# Engineering a nanobody against the toxin RelE

The target is the addiction module toxin RelE from Acetobacteraceae.

Target sequence: MTDISGSSDDEQKVYKVEFDDEALEEWDALDGSIRKQFLKKLQKLKHNPYSPGNALTGGLAGYYKIKLRDVGYRLVYSIEEDRIVIFVLAVGRREDSEVYAEAMSRQK

Starting nanobody sequence: QVQLQESGGGLVQPGGSLRLSCAASGTDLDDTPTGWYRQAPGKERELVASIRSGSSTKYAESVEGRFTISRDNVKNTLYLQMNSLKPEDTAMYYCRDRITDSWGQGTQVTVSS

Predicted structure:
Amino acid sequence: MTDISGSSDDEQKVYKVEFDDEALEEWDALDGSIRKQFLKKLQKLKHNPYSPGNALTGGLAGYYKIKLRDVGYRLVYSIEEDRIVIFVLAVGRREDSEVYAEAMSRQK
Amino acid sequence: QVQLQESGGGLVQPGGSLRLSCAASGTDLDDTPTGWYRQAPGKERELVASIRSGSSTKYAESVEGRFTISRDNVKNTLYLQMNSLKPEDTAMYYCRDRITDSWGQGTQVTVSS
């Protein structure tokens, strides 16, 4: 099948990243090395933010996470397809479970 | 890759006004939370004003009512209108892209007789 046209919309979409107000404050508070690691992952996600392995379940079903395994940090996001936006709900450490609790409280 | 260039600083009398500009390249200011920060000699750098992608603004208490942050998305330029200037506003002023932690080189504001 030589005519697999990847949808030009899929290949050409570049999602913008927006932050919840409180998530931006959490972002500002990150160490620079943590912020840079998240930035690398976000730049990659801007071309395809749908990642089944990072999908959340339960009370955050329909949301996704980025994890920085070596440092125990998480970023929770949703995809607003109508605006072609990755919306960051929360950023924080997994250990204190605050990141998922904060994401739950900020759901739209 | 983000480049930020401040301008518009100078010497002004108390009560005067200045408008600072920050020309940006490598980022789209419409999409990025940005802000103005200042550092007086011997002090830590502090947030003065910020603006988010949805045009929401925040101000330090010491400048609220006197300073106004805005942006021009066509020129990709961030502004700080500074009115009713006081000697304590004397500082180096910097613009910042809050997502990438990119900073300009700063522009000096001096409020003195």

All structures and binding effects described here are computed predictions, not experimental findings.

## Trial 1: D30S/T32S/R52S

The D30S/T32S/R52S variant (numbered sequentially along the chain) is predicted to gain affinity, and it becomes the current lead. Binder positions 30 and 32, in CDR1, make no lasting contact before or after the swaps. In CDR2, Arg52 gives up a salt bridge to target Asp21, and the short serine puts nothing in its place. That bridge appears dispensable, but the contacts do not explain the gain.

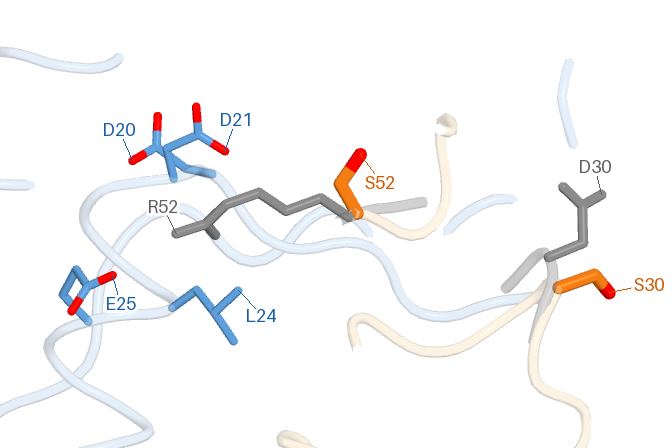
R52S and D30S with target Asp20, Asp21, Leu24 and Glu25, showing old side chains in gray, new ones in orange and target residues in blue. These views use one predicted model apiece and draw its polar contacts as dashes; only those that persist from model to model count as bonds in the text.

## Trial 2: S55G/R98N/I99L/D101S

According to the structural model, S55G/R98N/I99L/D101S decreases binding, so the current lead stays. In the lead's CDR3, Arg98 pairs with target Glu25 and Asp28, Ile99 rests against target Phe19 and Trp27, and Asp101 pairs with target Arg35. Ser55, in CDR2, has no steady partner. The variant cannot be placed reliably on the target, perhaps because so much of CDR3 changes at once.

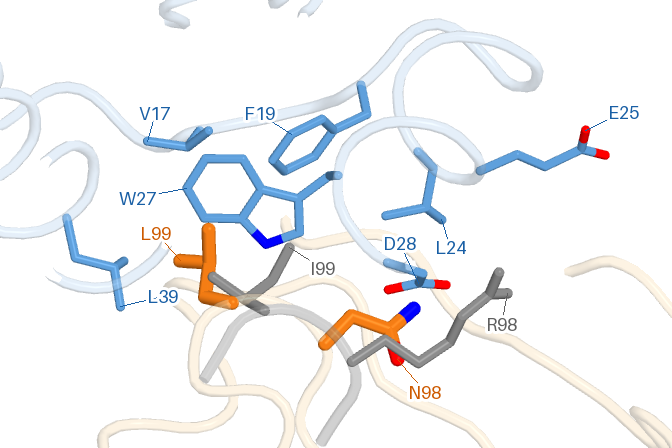
I99L and R98N with target Phe19, Leu24, Glu25, Trp27 and Asp28.

## Trial 3: D28T/S53N

The D28T/S53N variant is expected to associate with the target more readily than the current lead, and replaces it. Binder position 28, in CDR1, has no stable contact either way. In CDR2, Ser53 only grazes target Glu18, whereas the longer Asn53 forms a hydrogen bond to the backbone of target Val17. This bond to a target strand may help, although the swaps are not tested separately.

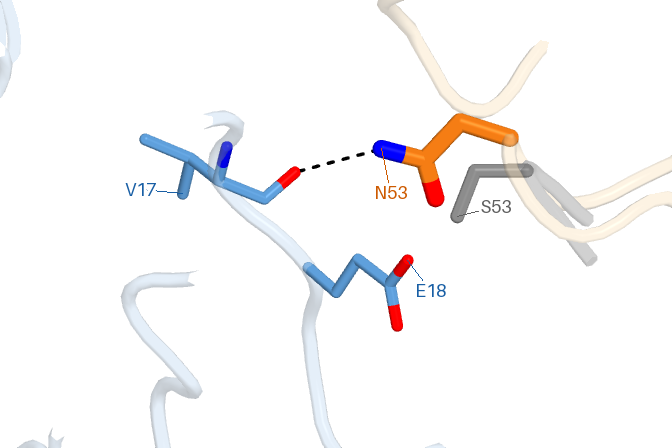
S53N with target Val17 and Glu18.

## Trial 4: P33S/N53S/G54D/T100Y

When binding is computed for P33S/N53S/G54D/T100Y, the swaps help, and all are kept. In CDR3, Thr100 hardly reaches target Leu39, while Tyr100 lies against this helix residue. Elsewhere, Ser33 loosens the proline's contact with target Leu24, Ser53 gives up the bond to target Val17, and Asp54 finds no steady partner. Covering a nonpolar leucine with an aromatic ring plausibly outweighs those losses.

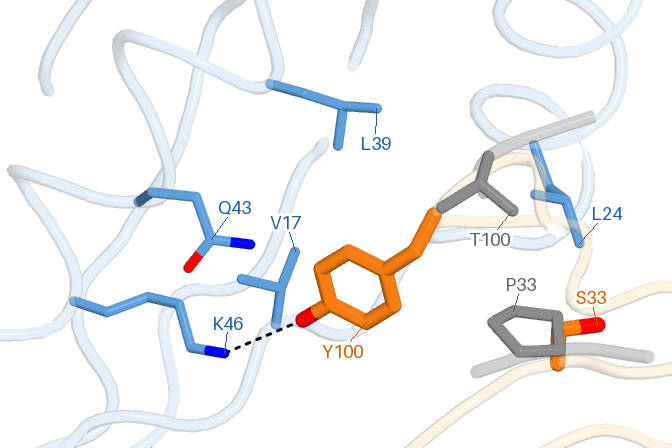
T100Y and P33S with target Val17, Leu24, Leu39, Gln43 and Lys46.

## Trial 5: K58R/Y100W

Given K58R/Y100W, the binder is predicted to bind better, and this variant becomes the current lead. Where Tyr100 meets only target Leu39, the larger Trp100 also spreads over Val17, Leu42, Gln43 and Lys46. In CDR2, Arg58 trades the lysine's faint contact with target Asp21 for a salt bridge to Glu25.

Other binder residues settle in too: Tyr37 hydrogen-bonds to target Asp28, Ile99 reaches target Val17, and Asp101 lies against target Arg35. Both the added nonpolar contact and the new charge pair may contribute.

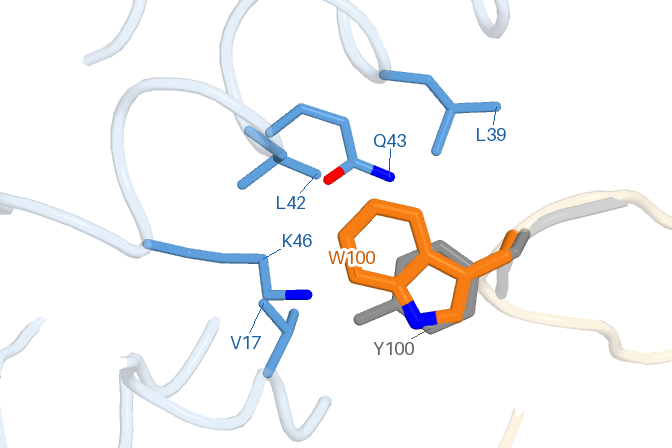
Y100W with target Val17, Leu39, Leu42, Gln43 and Lys46.

## Trial 6: D31S/S33V/S53G/D101S

The D31S/S33V/S53G/D101S variant is predicted to lose much of its affinity and is set aside. Neutral serines at binder positions 31 and 101 cannot keep the salt bridges to target Lys16 and Arg35, and the bridge from binder Arg96 to target Asp28 also disappears. Gly53 loses a marginal contact with target Glu18. Val33 fits more closely against target Leu24, but apparently cannot offset the lost charge pairs.

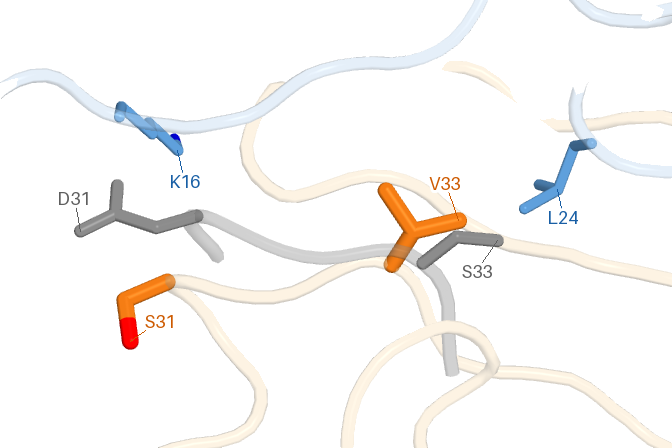
D31S and S33V with target Lys16 and Leu24.

## Trial 7: S56G/I99L/D101A

In the structural model, S56G/I99L/D101A sharply decreases binding, and the current lead stands. The lead's Ser56, in CDR2, has no stable contact, but Ile99 sits against target Val17 and Phe19, and Asp101 pairs with target Arg35. Leucine moves the side-chain branch and alanine removes the charge. Either could unsettle this version of CDR3, though the variant yields no dependable complex to inspect.

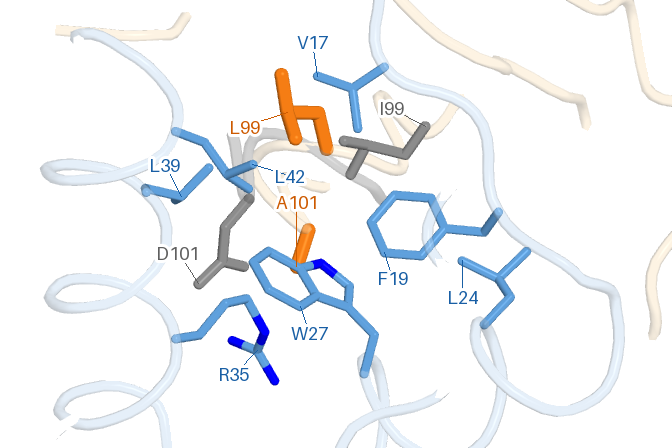
I99L and D101A with target Val17, Phe19, Trp27, Arg35 and Leu39.

## Trial 8: S53Y/R58N/I99E

The S53Y/R58N/I99E variant is expected to associate far less readily than the current lead and is dropped. Its placement is uncertain, so any explanation rests on the old contacts. Glu99 would bring a charge against the nonpolar target residues Val17 and Phe19, where shedding its water would be costly. Asn58 cannot keep the salt bridge to target Glu25, and Tyr53 adds bulk beside target Glu18.

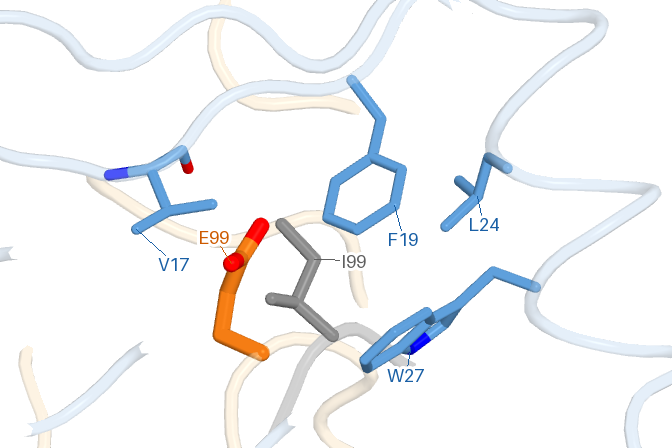
I99E laid onto the current lead's pose, with target Val17, Phe19, Leu24 and Trp27.

## Trial 9: S56G/W100Y

Modelling S56G/W100Y shows the pair hurting binding, so neither swap is kept. Binder position 56 remains without a partner. Tyr100 retains target Leu39 but loses the rest of the tryptophan's footprint. Binder Tyr37 also loses its bond to target Asp28, and Ile99 its contact with target Val17. This reverses several gains of trial 5 and suggests that the smaller ring is responsible, although the glycine may play a part.

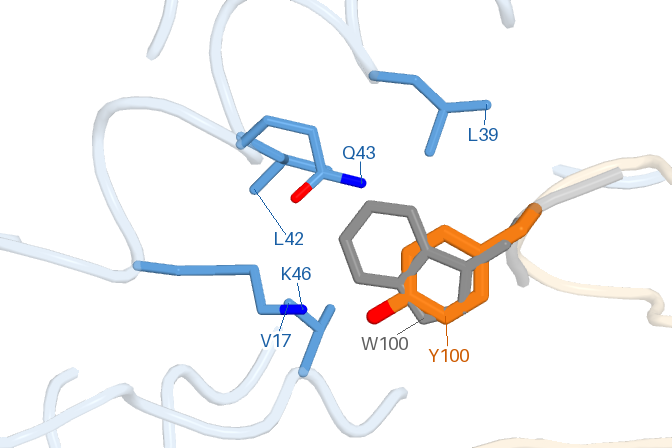
W100Y with target Val17, Leu39, Leu42, Gln43 and Lys46.

## Trial 10: I99L/D101A

If the binder receives I99L/D101A, it is expected to bind far worse, and the current lead is retained. No reliable complex emerges, which shows that the loss in trial 7 does not require S56G. With the rest of this lead unchanged, reshaping the contact with target Val17 and Phe19 while removing the salt bridge to target Arg35 seems poorly tolerated. Each swap's share is unknown.

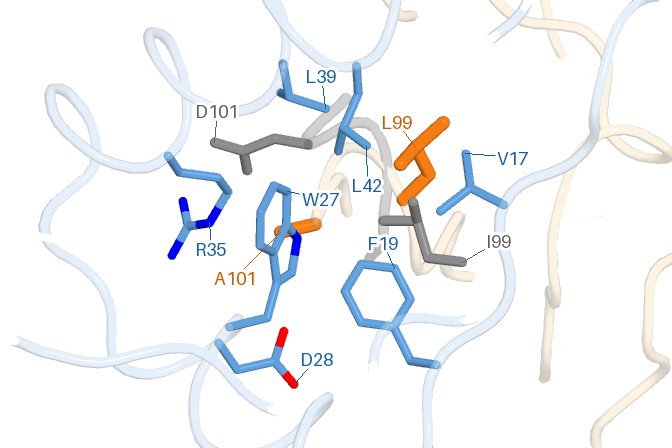
I99L and D101A with target Val17, Phe19, Trp27, Asp28 and Arg35.

## Trial 11: R98K/D101E

The R98K/D101E variant is predicted to suffer a large loss of affinity and is discarded. Both swaps preserve charge, yet the binder no longer finds a well-defined position. Lysine lacks the broad guanidinium group with which Arg98 engages target Glu25 and Asp28, and glutamate lengthens the side chain that pairs with target Arg35. Charge alone is apparently not enough at one or both sites.

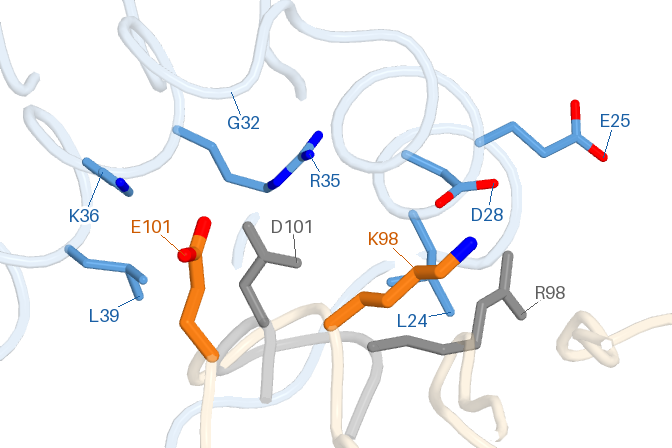
R98K and D101E with target Leu24, Glu25, Asp28 and Arg35.

## Trial 12: S53N/R58K/W100I

According to the model, S53N/R58K/W100I greatly decreases binding, leaving the current lead in place. Ile100 keeps only target Leu39 from the patch that tryptophan covers, and Lys58 loses the bridge to target Glu25. Binder Tyr37 and Ile99 again let go of target Asp28 and Val17, respectively. Asn53 gains closer contact with target Glu18, but the shorter reach at positions 58 and 100 probably matters more.

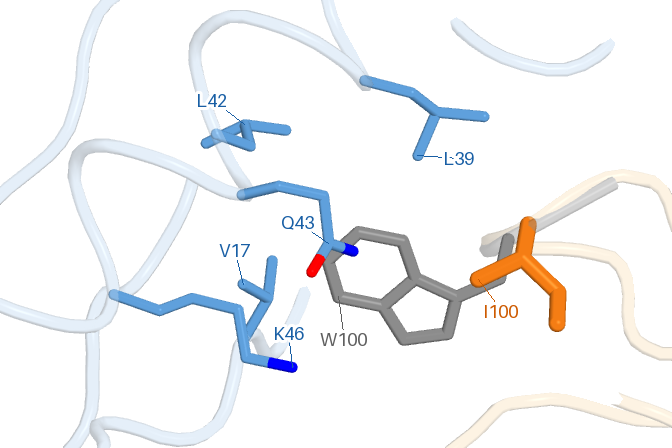
W100I with target Val17, Leu39, Leu42, Gln43 and Lys46.

## Trial 13: S53D/R96F/D101E

The S53D/R96F/D101E variant is computed to associate much less readily than the current lead and is not kept. It has no trustworthy bound structure, so the causes are conjectural. Asp53 would place a negative charge near target Glu18. Phe96, in CDR3, removes a positive charge close to target Arg35 but sacrifices the salt bridge to target Asp28. Glu101 may also distort the pairing with Arg35.

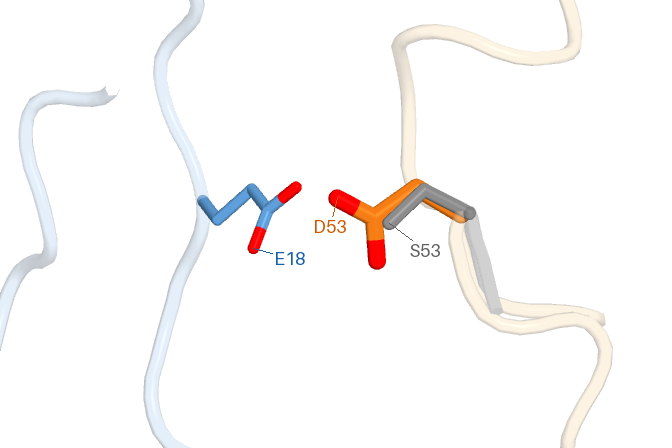
S53D laid onto the current lead's pose, with target Glu18.

## Trial 14: R58K/I99L/W100Y

Evaluated in the model, R58K/I99L/W100Y hurts binding severely and is rejected. Leu99 keeps the contact with target Phe19 and the backbone hydrogen bond to Trp27, but leaves Val17 to lean on Trp27 and Leu39. Tyr100 hydrogen-bonds to target Gln43 while covering less surface than tryptophan. Lys58 loses the bridge to target Glu25, and binder Asp54 now lies near the like-charged target Glu18. These costs may add up.

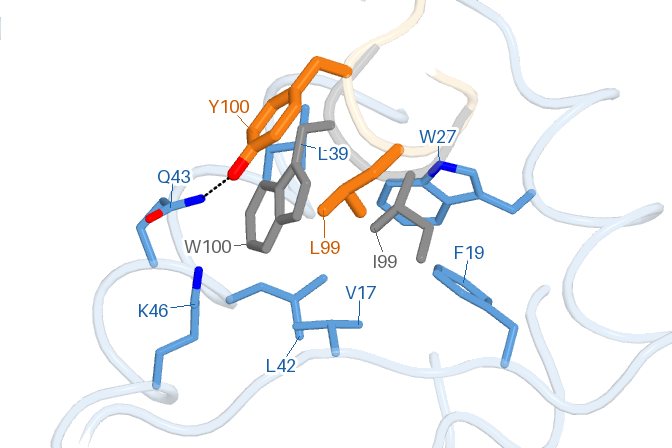
I99L and W100Y with target Val17, Phe19, Trp27, Leu39 and Gln43.

## Trial 15: T34N/I99L/W100Y

With T34N/I99L/W100Y, the binder is predicted to bind much worse, so the current lead stays. Position 34, in CDR1, makes no steady contact in either form. Leu99 nestles among target Val17, Phe19, Trp27 and Leu39, while Tyr100 is limited to target Leu39 and a hydrogen bond with Gln43. The links from binder Tyr37 to target Asp28 and from Arg58 to target Glu25 are lost. A well-seated leucine apparently cannot make up the difference.

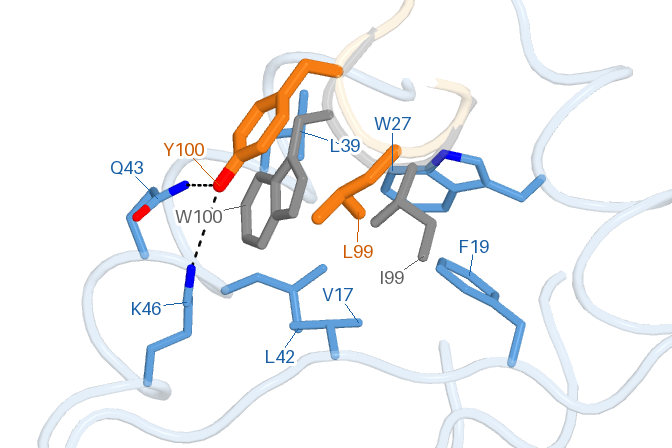
I99L and W100Y with target Val17, Phe19, Trp27, Leu39 and Gln43.

## Trial 16: R98F/I99L

The R98F/I99L variant is expected to lose a great deal of affinity and is set aside. In the current lead, Arg98 lies along target Leu24 and pairs with target Glu25 and Asp28. Phenylalanine offers those acids no polar group, and Leu99 reshapes the neighboring contact with target Val17 and Phe19. With no credible bound arrangement, these remain only possible causes.

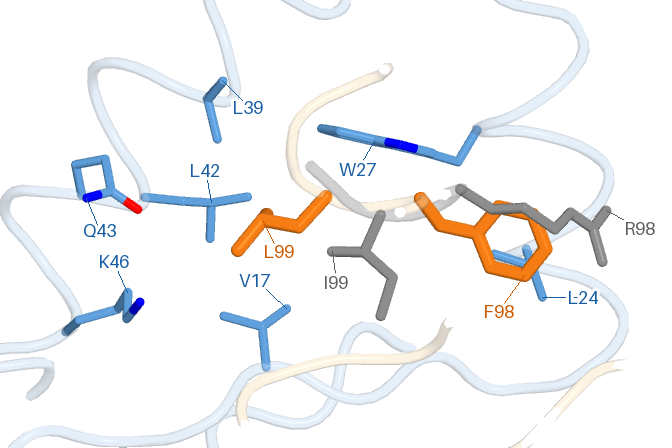
I99L and R98F with target Val17, Leu24, Trp27 and Leu39.

## Trial 17: R98Y/I99L/D101A

The structural model indicates that R98Y/I99L/D101A increases binding, and the variant becomes the current lead. Tyr98 gives up the arginine's salt bridges and rests against target Phe19 and Leu24. Leu99 adds target Leu39 to its contacts with Val17 and Phe19, and Ala101 still touches target Arg35 without a charge pair.

The binder also shifts. Its Asp31 and Ser32 now hydrogen-bond to the backbone of target Val17, and Ser33 makes a backbone hydrogen bond with target Glu18. In exchange, Asp31 no longer lies snugly against target Lys16, and Tyr37 and Arg58 release target Asp28 and Glu25.

Only R98Y separates this variant from that of trial 10, so tyrosine makes the difference in this background. It may favor a pose in which CDR1 can engage the target strand.

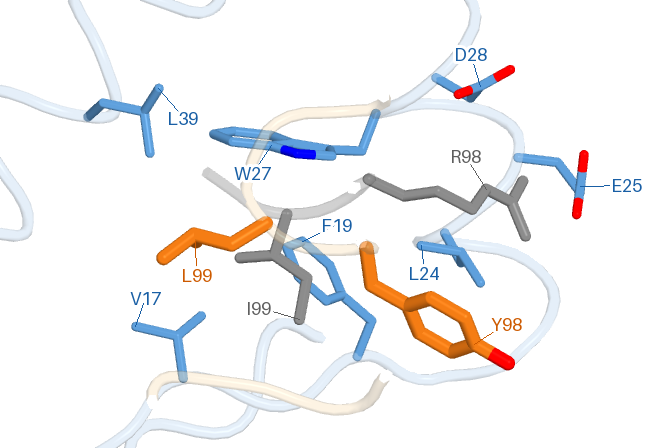
I99L and R98Y with target Val17, Phe19, Leu24, Glu25, Asp28 and Leu39.

## Trial 18: S32G/S52Y/Y98I/L99I

The S32G/S52Y/Y98I/L99I variant is predicted to associate far less readily than the current lead and is dropped. The model cannot settle on a complex. Gly32 has no side chain to bond with target Val17, and Tyr52 may crowd target Glu18 and Arg83, which serine only brushes. Isoleucines at binder positions 98 and 99 remove a ring and change the branching against target Phe19. Any of these could contribute.

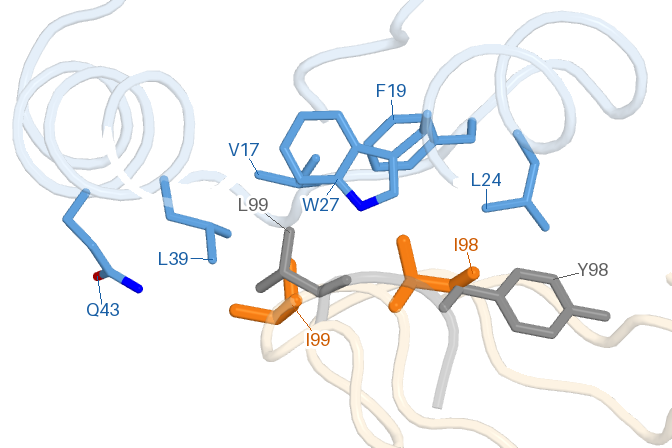
L99I and Y98I with target Val17, Phe19, Leu24, Trp27 and Leu39.

## Trial 19: S33I/D54S

When binding is computed for S33I/D54S, the pair hurts it badly, and neither swap is kept. In the current lead, Ser33 hydrogen-bonds to target Glu18, and Asp54 forms a salt bridge with Arg83 in a target loop. Isoleucine replaces a hydroxyl with nonpolar bulk, and serine removes the charge. The variant's placement is unreliable, but the result suggests that one or both polar contacts support the shifted pose.

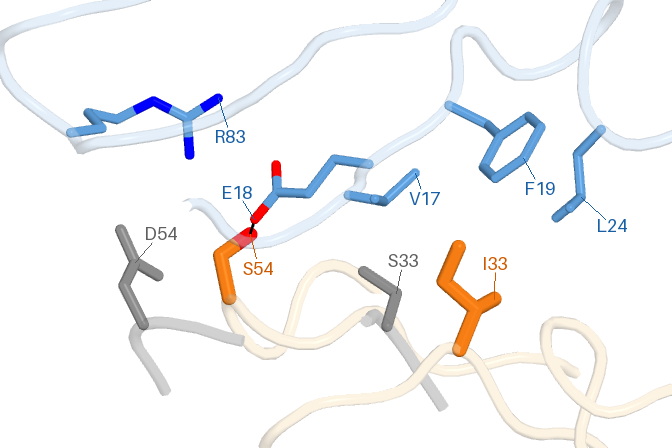
S33I and D54S with target Val17, Glu18, Phe19, Leu24 and Arg83.

## The final design

The best design comes from trial 17 and is predicted to bind far better than the starting nanobody, with a confidently modelled interface. It carries D28T/D30S/T32S/P33S/R52S/G54D/K58R/R98Y/I99L/T100W/D101A.

Final sequence: QVQLQESGGGLVQPGGSLRLSCAASGTTLSDSSTGWYRQAPGKERELVASISSDSSTRYAESVEGRFTISRDNVKNTLYLQMNSLKPEDTAMYYCRDYLWASWGQGTQVTVSS

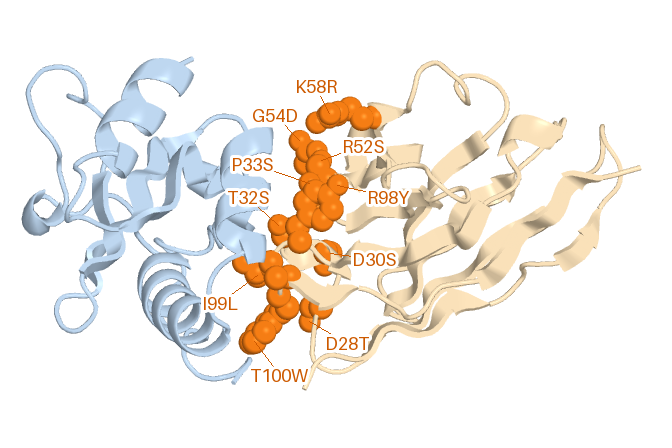
The final complex, with the target in pale blue, the binder in pale orange and side chains that differ from the start as orange spheres.

## What RelE wants from a binder

The predictions favor an aromatic and aliphatic CDR3 over target Val17, Phe19, Leu24 and Leu39, with backbone hydrogen bonds from binder positions 98 and 99 to target Trp27. Tyr98, Leu99 and Ala101 are best treated as a set, since Leu99 and Ala101 fare poorly alongside Arg98. Tryptophan is the favored residue at position 100, although its broad footprint narrows to target Leu39 in the final pose.

Around this core, the predictions favor complementary charges: binder Asp31 and Asp54 opposite target Lys16 and Arg83, and binder Arg58 and Arg96 opposite target Asp21 and Asp28. Small, polar serines at binder positions 32, 33 and 53 supply hydrogen bonds to the target strand at Val17 and Glu18.

The evidence on what to avoid comes from combined swaps, but it argues against a charge at position 99, a smaller side chain at 100, and removing the surrounding polar contacts without replacement. Even conservative swaps in CDR3 can carry a large predicted cost, so each needs to be judged together with its neighbors.